The target is a Sel1 repeat-containing protein from bacteria.

Target sequence: MNFEEFQHSLQSPTPPTGLTAALRALWYEGKDDWEKAHQIAQDDESAAGSWVHAYLHRKEGDLGNAAYWYRRAAQPTASGPLRTEWELMVRDLLMKSN

Starting binder sequence: SSEKVNKIYDAADVFVRGLESGDGGAKEAADSAFEEMLSLVENDSAAAAQYQRAYNKLSPEQKAEFLGMNEREQMEMMAKKMLS

Backbone model:
């Protein structure tokens, strides 16, 4: 699945099958369902899950908590438009999942 | 400051993991992390603000439970909430 297919899938009521937990969390966030995205991300202990978790806390303005999760993800603390980071994460994680 | 904010989150992580492990070394690290969290909350306004932000996110039911807890139990609930 490529980025354009992933983004188009947001028109459907349910996520594509076979997504990683981190990609599934990003899918629900793309649907503007922060709570579901957070539930999925907090249960994913991987670096990818931690990266999504950091993003969700940045989005809600909890910057101290976000900084902790960026460190767990081995990612620099992000700034700038939230949608830009969402797209970056989806592209990166889709490439790694093949 | 941001150093103390990072420290209280890192101490919370050590505390919660030590509670889950049950191994003797992890218990000792958890005890030290508990004392560090107490000290940070008492002595650093930025760290105390992170603790307060987590408390404000507790449900009314969780706040009622919190009031009935001893100091270590309160810190366990708060560390878990901070990391959620």

All structures and binding effects described here are computed estimates that await experimental confirmation.

Round 1 tests Y9T in helix 1 of the binder, where Y9 lies against target G64, N65 and Y68 and hydrogen-bonds to the N65 backbone. According to the prediction, Y9T makes the binder far worse at holding the target. No reliable bound structure emerges, probably because threonine is too small to cover the surface beneath the ring. The starting binder remains the parent sequence, the best design so far.

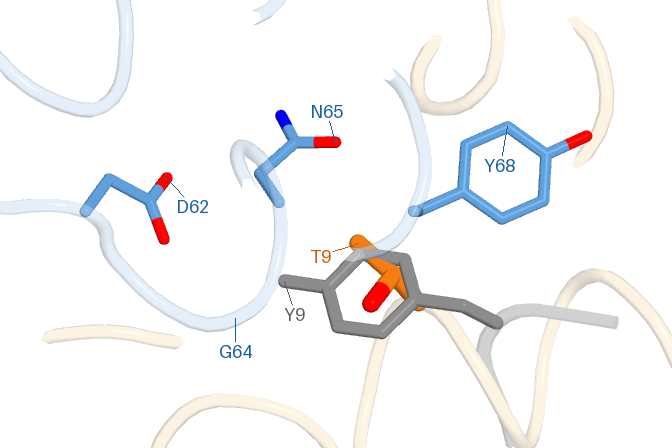
Binder edit Y9T, with the old side chain in gray, the new one in orange, and target D62, G64, N65 and Y68 in blue. Dashes in these pictures mark polar contacts in a single prediction; the discussion ignores those that don't recur across predictions.

Round 2 makes K57Y in helix 3, replacing a lysine that forms salt bridges with target E60 and D62. The variant's computed binding is weaker than that of the parent sequence, and the edit is dropped. Its placement on the target is uncertain, but a neutral tyrosine presumably cannot replace a positive charge beside two carboxylates.

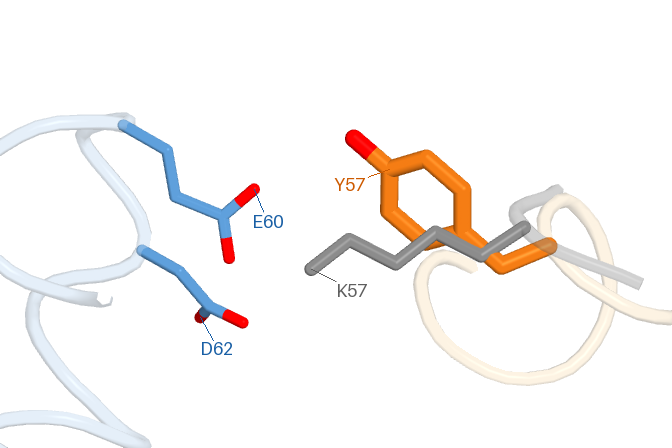
Binder edit K57Y with target E60 and D62.

Round 3 introduces D10S in helix 1, where the aspartate forms a salt bridge with target R71. With this edit, the target is expected to find the binder a much looser partner. No binding mode can be assigned with confidence. Serine is shorter and uncharged, so loss of the ion pair is the likely cause, and D10 stays.

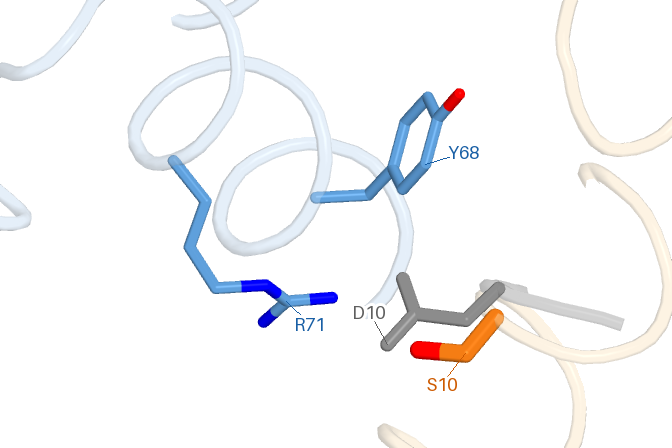
Binder edit D10S with target Y68 and R71.

Round 4 tries Y9I, exchanging the ring that rests on target G64, N65 and Y68 for a branched aliphatic group. Relative to the parent sequence, Y9I makes the modelled interaction far weaker. The variant has no dependable docked position and is discarded. Hydrophobicity alone seems insufficient at this site, where isoleucine offers no flat face to the target helix.

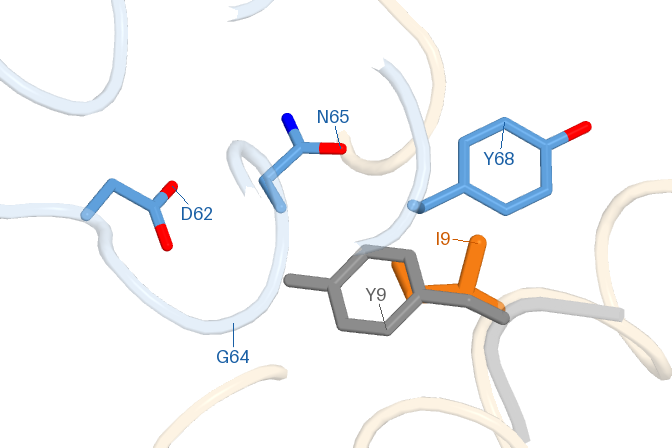
Binder edit Y9I with target D62, G64, N65 and Y68.

Round 5 replaces the same tyrosine, which also hydrogen-bonds to the backbone of target N65, through the edit Y9P. The prediction is that this leaves the binder far less able to hold the target. The complex is too uncertain for contacts to be read. Proline removes the ring and, lacking a backbone NH, may also distort helix 1. The edit is not kept.

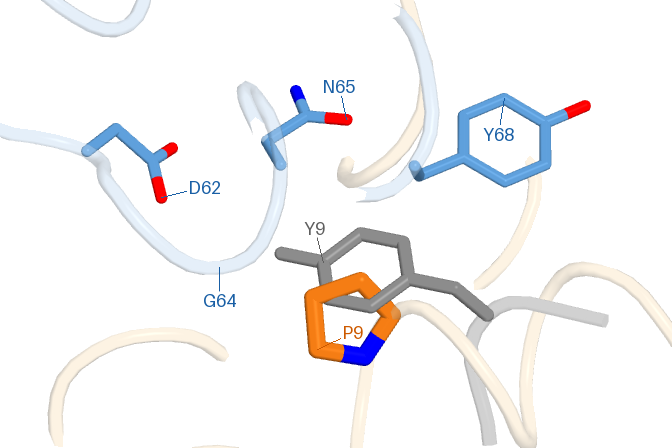
Binder edit Y9P with target D62, G64, N65 and Y68.

Round 6 examines Y9Q, putting a flexible polar side chain where tyrosine meets target G64, N65 and Y68. Predicted binding of this variant is much weaker than that of the parent sequence, which is retained. No trustworthy bound arrangement is found. Glutamine can form hydrogen bonds, but that ability apparently does not compensate for the missing ring.

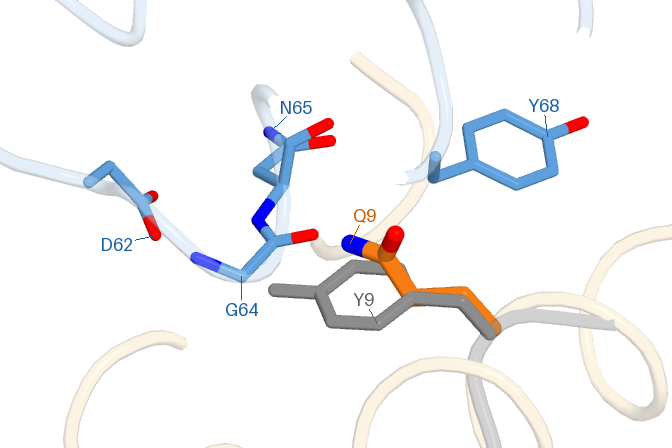
Binder edit Y9Q, laid onto the pose of the parent sequence, with target D62, G64, N65 and Y68.

Round 7 makes Y9F, removing only the hydroxyl from the residue that covers target G64, N65 and Y68 and bonds to the N65 backbone. The target is predicted to find this binder an essentially unchanged partner. F9 touches the same three residues without the hydrogen bond, which suggests that the aromatic ring supplies most of this position's contribution. With no clear gain, the parent sequence keeps Y9.

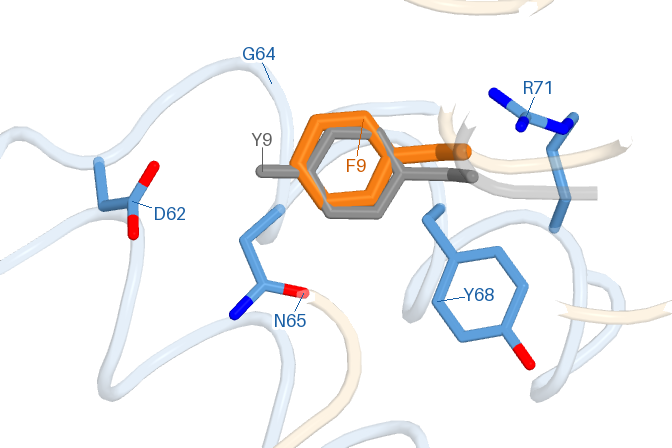
Binder edit Y9F with target D62, G64, N65, Y68 and R71.

Round 8 reverses a charge in helix 3 with R53E. The arginine lies against target D62, forms a salt bridge with it and hydrogen-bonds to the backbone of target G61. Compared with the parent sequence, the computed interaction is far weaker, and the edit is rejected. The variant cannot be placed reliably, plausibly because the glutamate is repelled by target D62 and nearby E60.

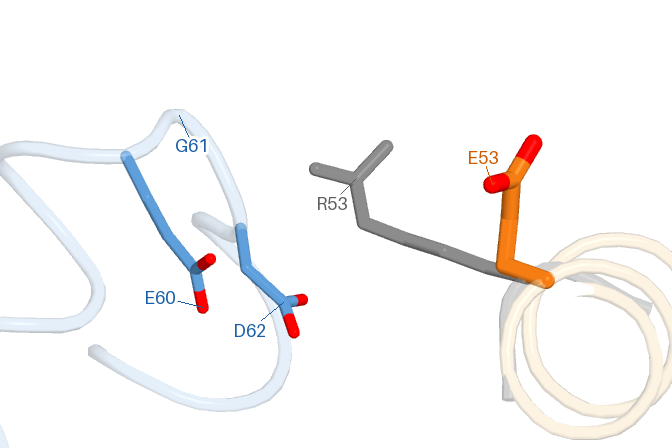
Binder edit R53E with target E60, G61 and D62.

Round 9 tests I8L at a helix 1 position that makes no persistent contact with the target. According to the prediction, I8L makes the binder better at holding the target. L8 likewise has no lasting contact, but hydrogen bonds shift elsewhere. Binder Q50 gains one to target D62 and the binder S84 backbone gains one to target H53, while binder Y9 and S84 lose theirs to target N65. Leucine suits helices better than isoleucine does and may adjust the binder's own packing, so the benefit is probably indirect. I8L enters the parent sequence.

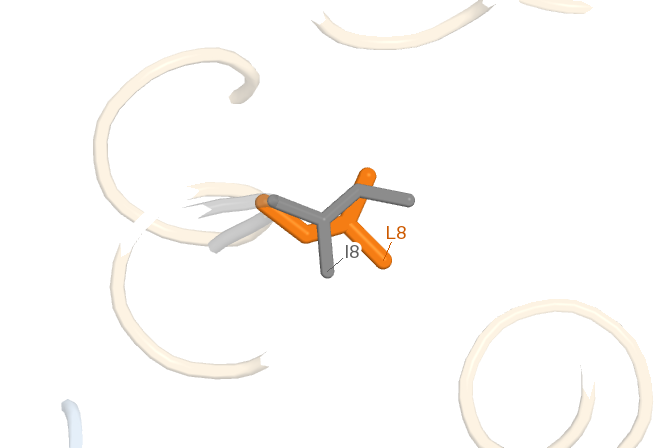
Binder edit I8L, with no target residue close enough to be drawn.

Round 10 introduces R53I, removing an arginine that still rests against target D62 and pairs with its charge. The variant's modelled binding is stronger than that of the parent sequence, and R53I is carried forward. I53 only grazes target D62, so the contacts do not explain the gain. The salt bridge appears dispensable in this background, which suggests that R53E suffers more from adding a negative charge than from losing a positive one.

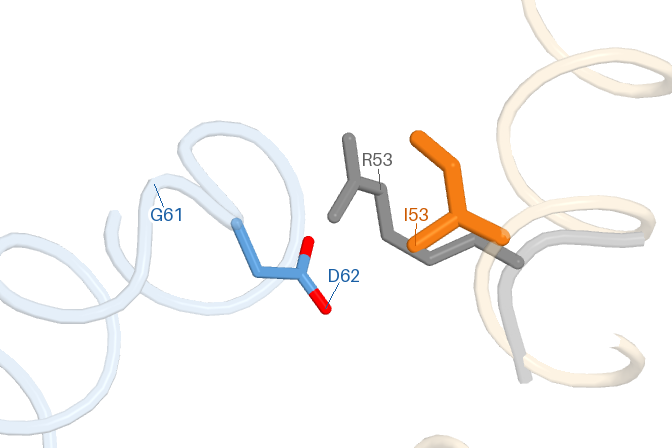
Binder edit R53I with target G61 and D62.

Round 11 tries D10L, placing a hydrophobic residue at the position that forms an ion pair with target R71. If this edit is built in, the target is expected to find the binder a far looser partner. L10 makes only marginal contact with target Y68, and two hydrogen bonds disappear, from binder D13 to target Y68 and from the binder M82 backbone to target N65. Serine and leucine both lack the charge that complements target R71, the simplest explanation for their shared outcome. D10 is retained.

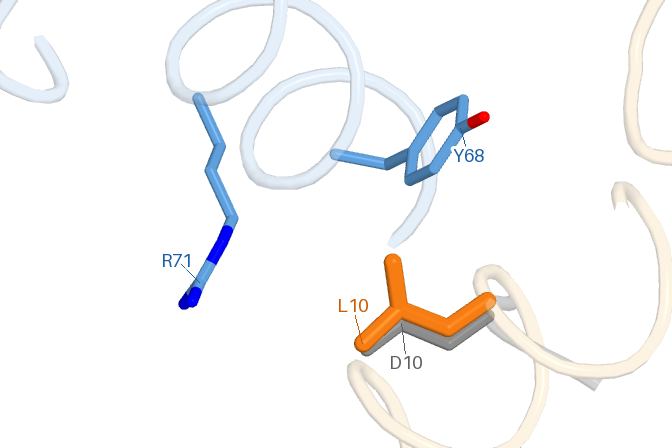
Binder edit D10L with target Y68 and R71.

Round 12 makes E42K, a charge reversal in helix 2 at a residue with no stable target contact. Relative to the parent sequence, E42K makes the predicted interaction stronger, and the edit is adopted. K42 does not engage the target either, and the hydrogen bond from binder D13 to target Y68 is lost. The contacts offer no reason for the improvement, although a more favorable overall charge on the binder is one possibility.

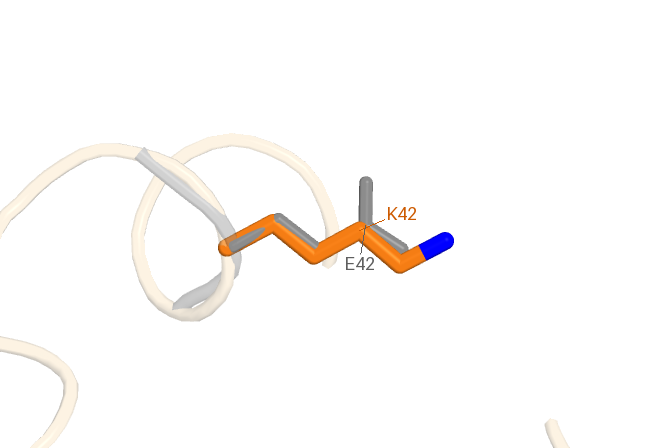
Binder edit E42K, with no target residue near enough to show.

Round 13 applies Y9T to a parent sequence that now carries I8L, R53I and E42K, with Y9 still lying against target G64, N65 and Y68. The prediction has the edited binder holding the target less well. T9 touches target Y68 and hydrogen-bonds to target R71, but no longer reaches G64 or N65. Binder N6 also gains a hydrogen bond to target R71, and binder D13 contacts and hydrogen-bonds to target Y68. The penalty is smaller than in round 1, yet these additions apparently cannot replace the ring, and Y9 stays.

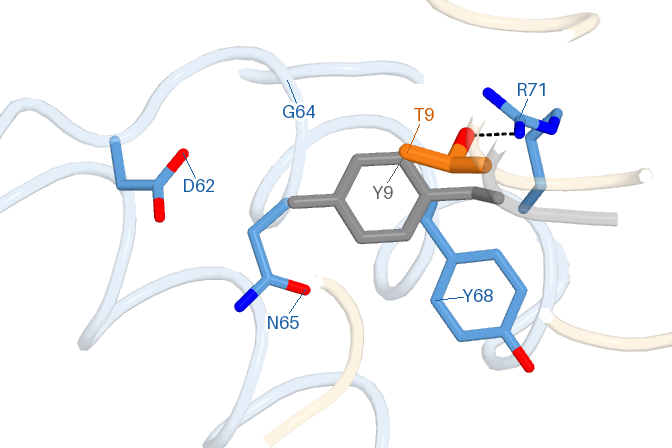
Binder edit Y9T with target D62, G64, N65, Y68 and R71.

Round 14 examines Q50R in helix 3, where glutamine hydrogen-bonds to target D62 and sits against target G64. Binding of this variant is computed to be far weaker than that of the parent sequence, so Q50 is kept. No convincing complex is obtained. Although arginine could in principle pair with target D62, it may be too large for a site so close to the target backbone.

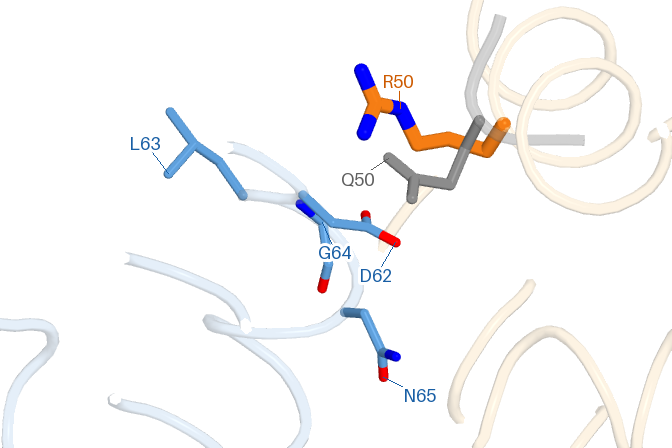
Binder edit Q50R with target D62, L63, G64 and N65.

Round 15 tests S45E in helix 3, at a serine that has no consistent contact with the target. In the model, the target finds this binder about as tight a partner as before. E45 also stays clear of the interface, which probably explains the tolerance. The hydrogen bond between binder D13 and target Y68 returns without evident benefit, and the edit is not carried forward.

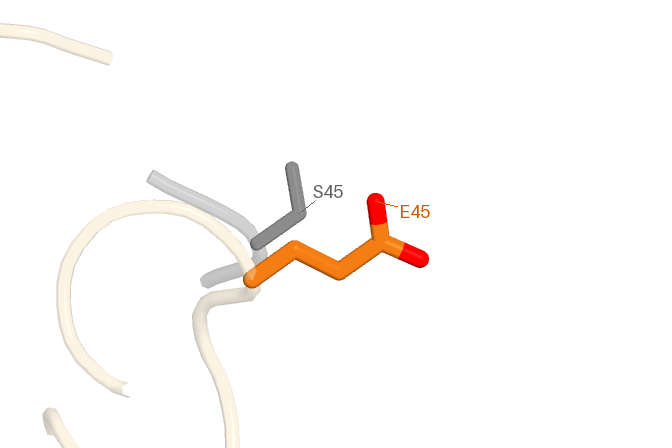
Binder edit S45E, with no target residue close enough to appear.

Round 16 introduces N6Q in helix 1, lengthening by one methylene a side chain that leans on target R71. Relative to the parent sequence, N6Q makes the predicted interaction stronger, and the edit is kept. Q6 hydrogen-bonds to target R71 and to the backbone of target G64 and Y68, while fitting against target A67, Y68 and R71. The added length probably lets the amide reach backbone groups that asparagine cannot.

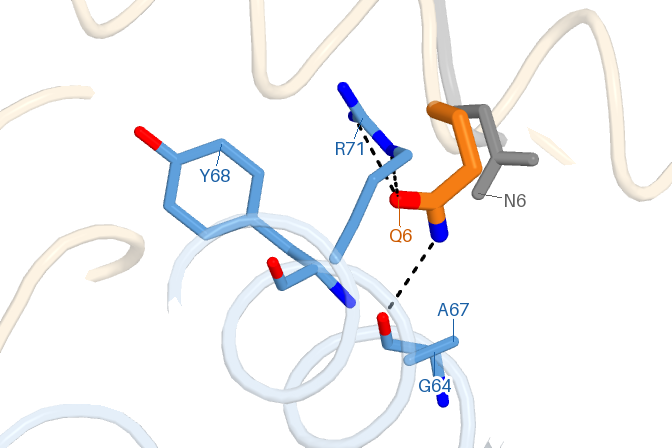
Binder edit N6Q with target G64, A67, Y68 and R71.

The best design overall combines N6Q, I8L, E42K and R53I. It is predicted to bind far better than the starting binder, and its interface is modelled with confidence.

Final binder sequence: SSEKVQKLYDAADVFVRGLESGDGGAKEAADSAFEEMLSLVKNDSAAAAQYQIAYNKLSPEQKAEFLGMNEREQMEMMAKKMLS

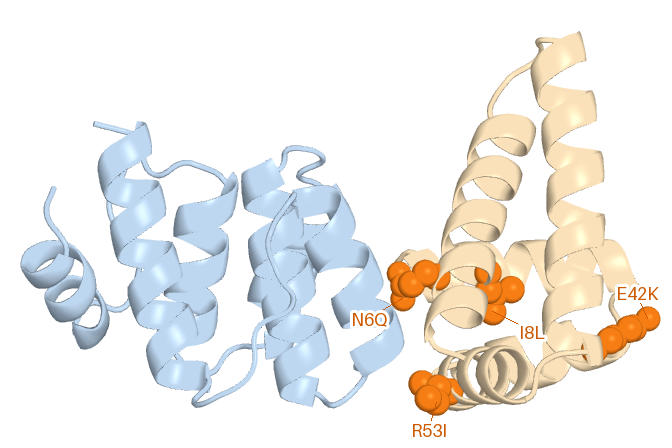
The whole final complex, with the target in pale blue, the binder in pale orange, and the side chains changed by N6Q, I8L, E42K and R53I as orange spheres.

Against this target, the predictions favor a binder whose helix 1 presents an aromatic ring at position 9, tyrosine or phenylalanine, to target G64, N65 and Y68. Beside it they favor glutamine at binder position 6 to reach the target backbone and aspartate at position 10 to pair with target R71. On helix 3, they favor glutamine at position 50 to bond with target D62 and lysine at position 57 to bridge target E60 and D62. A salt bridge from binder D13 to target R72 and contacts from binder M82, L83 and S84 complete the interface, though no edit tests them. Binder L8, K42 and I53 are preferred despite making little or no direct contact. The changes to avoid in the binder, according to the predictions, are a non-aromatic residue at position 9, loss of the charge at 10 or 57, arginine at 50, and a negative charge at 53 facing the target's acidic patch.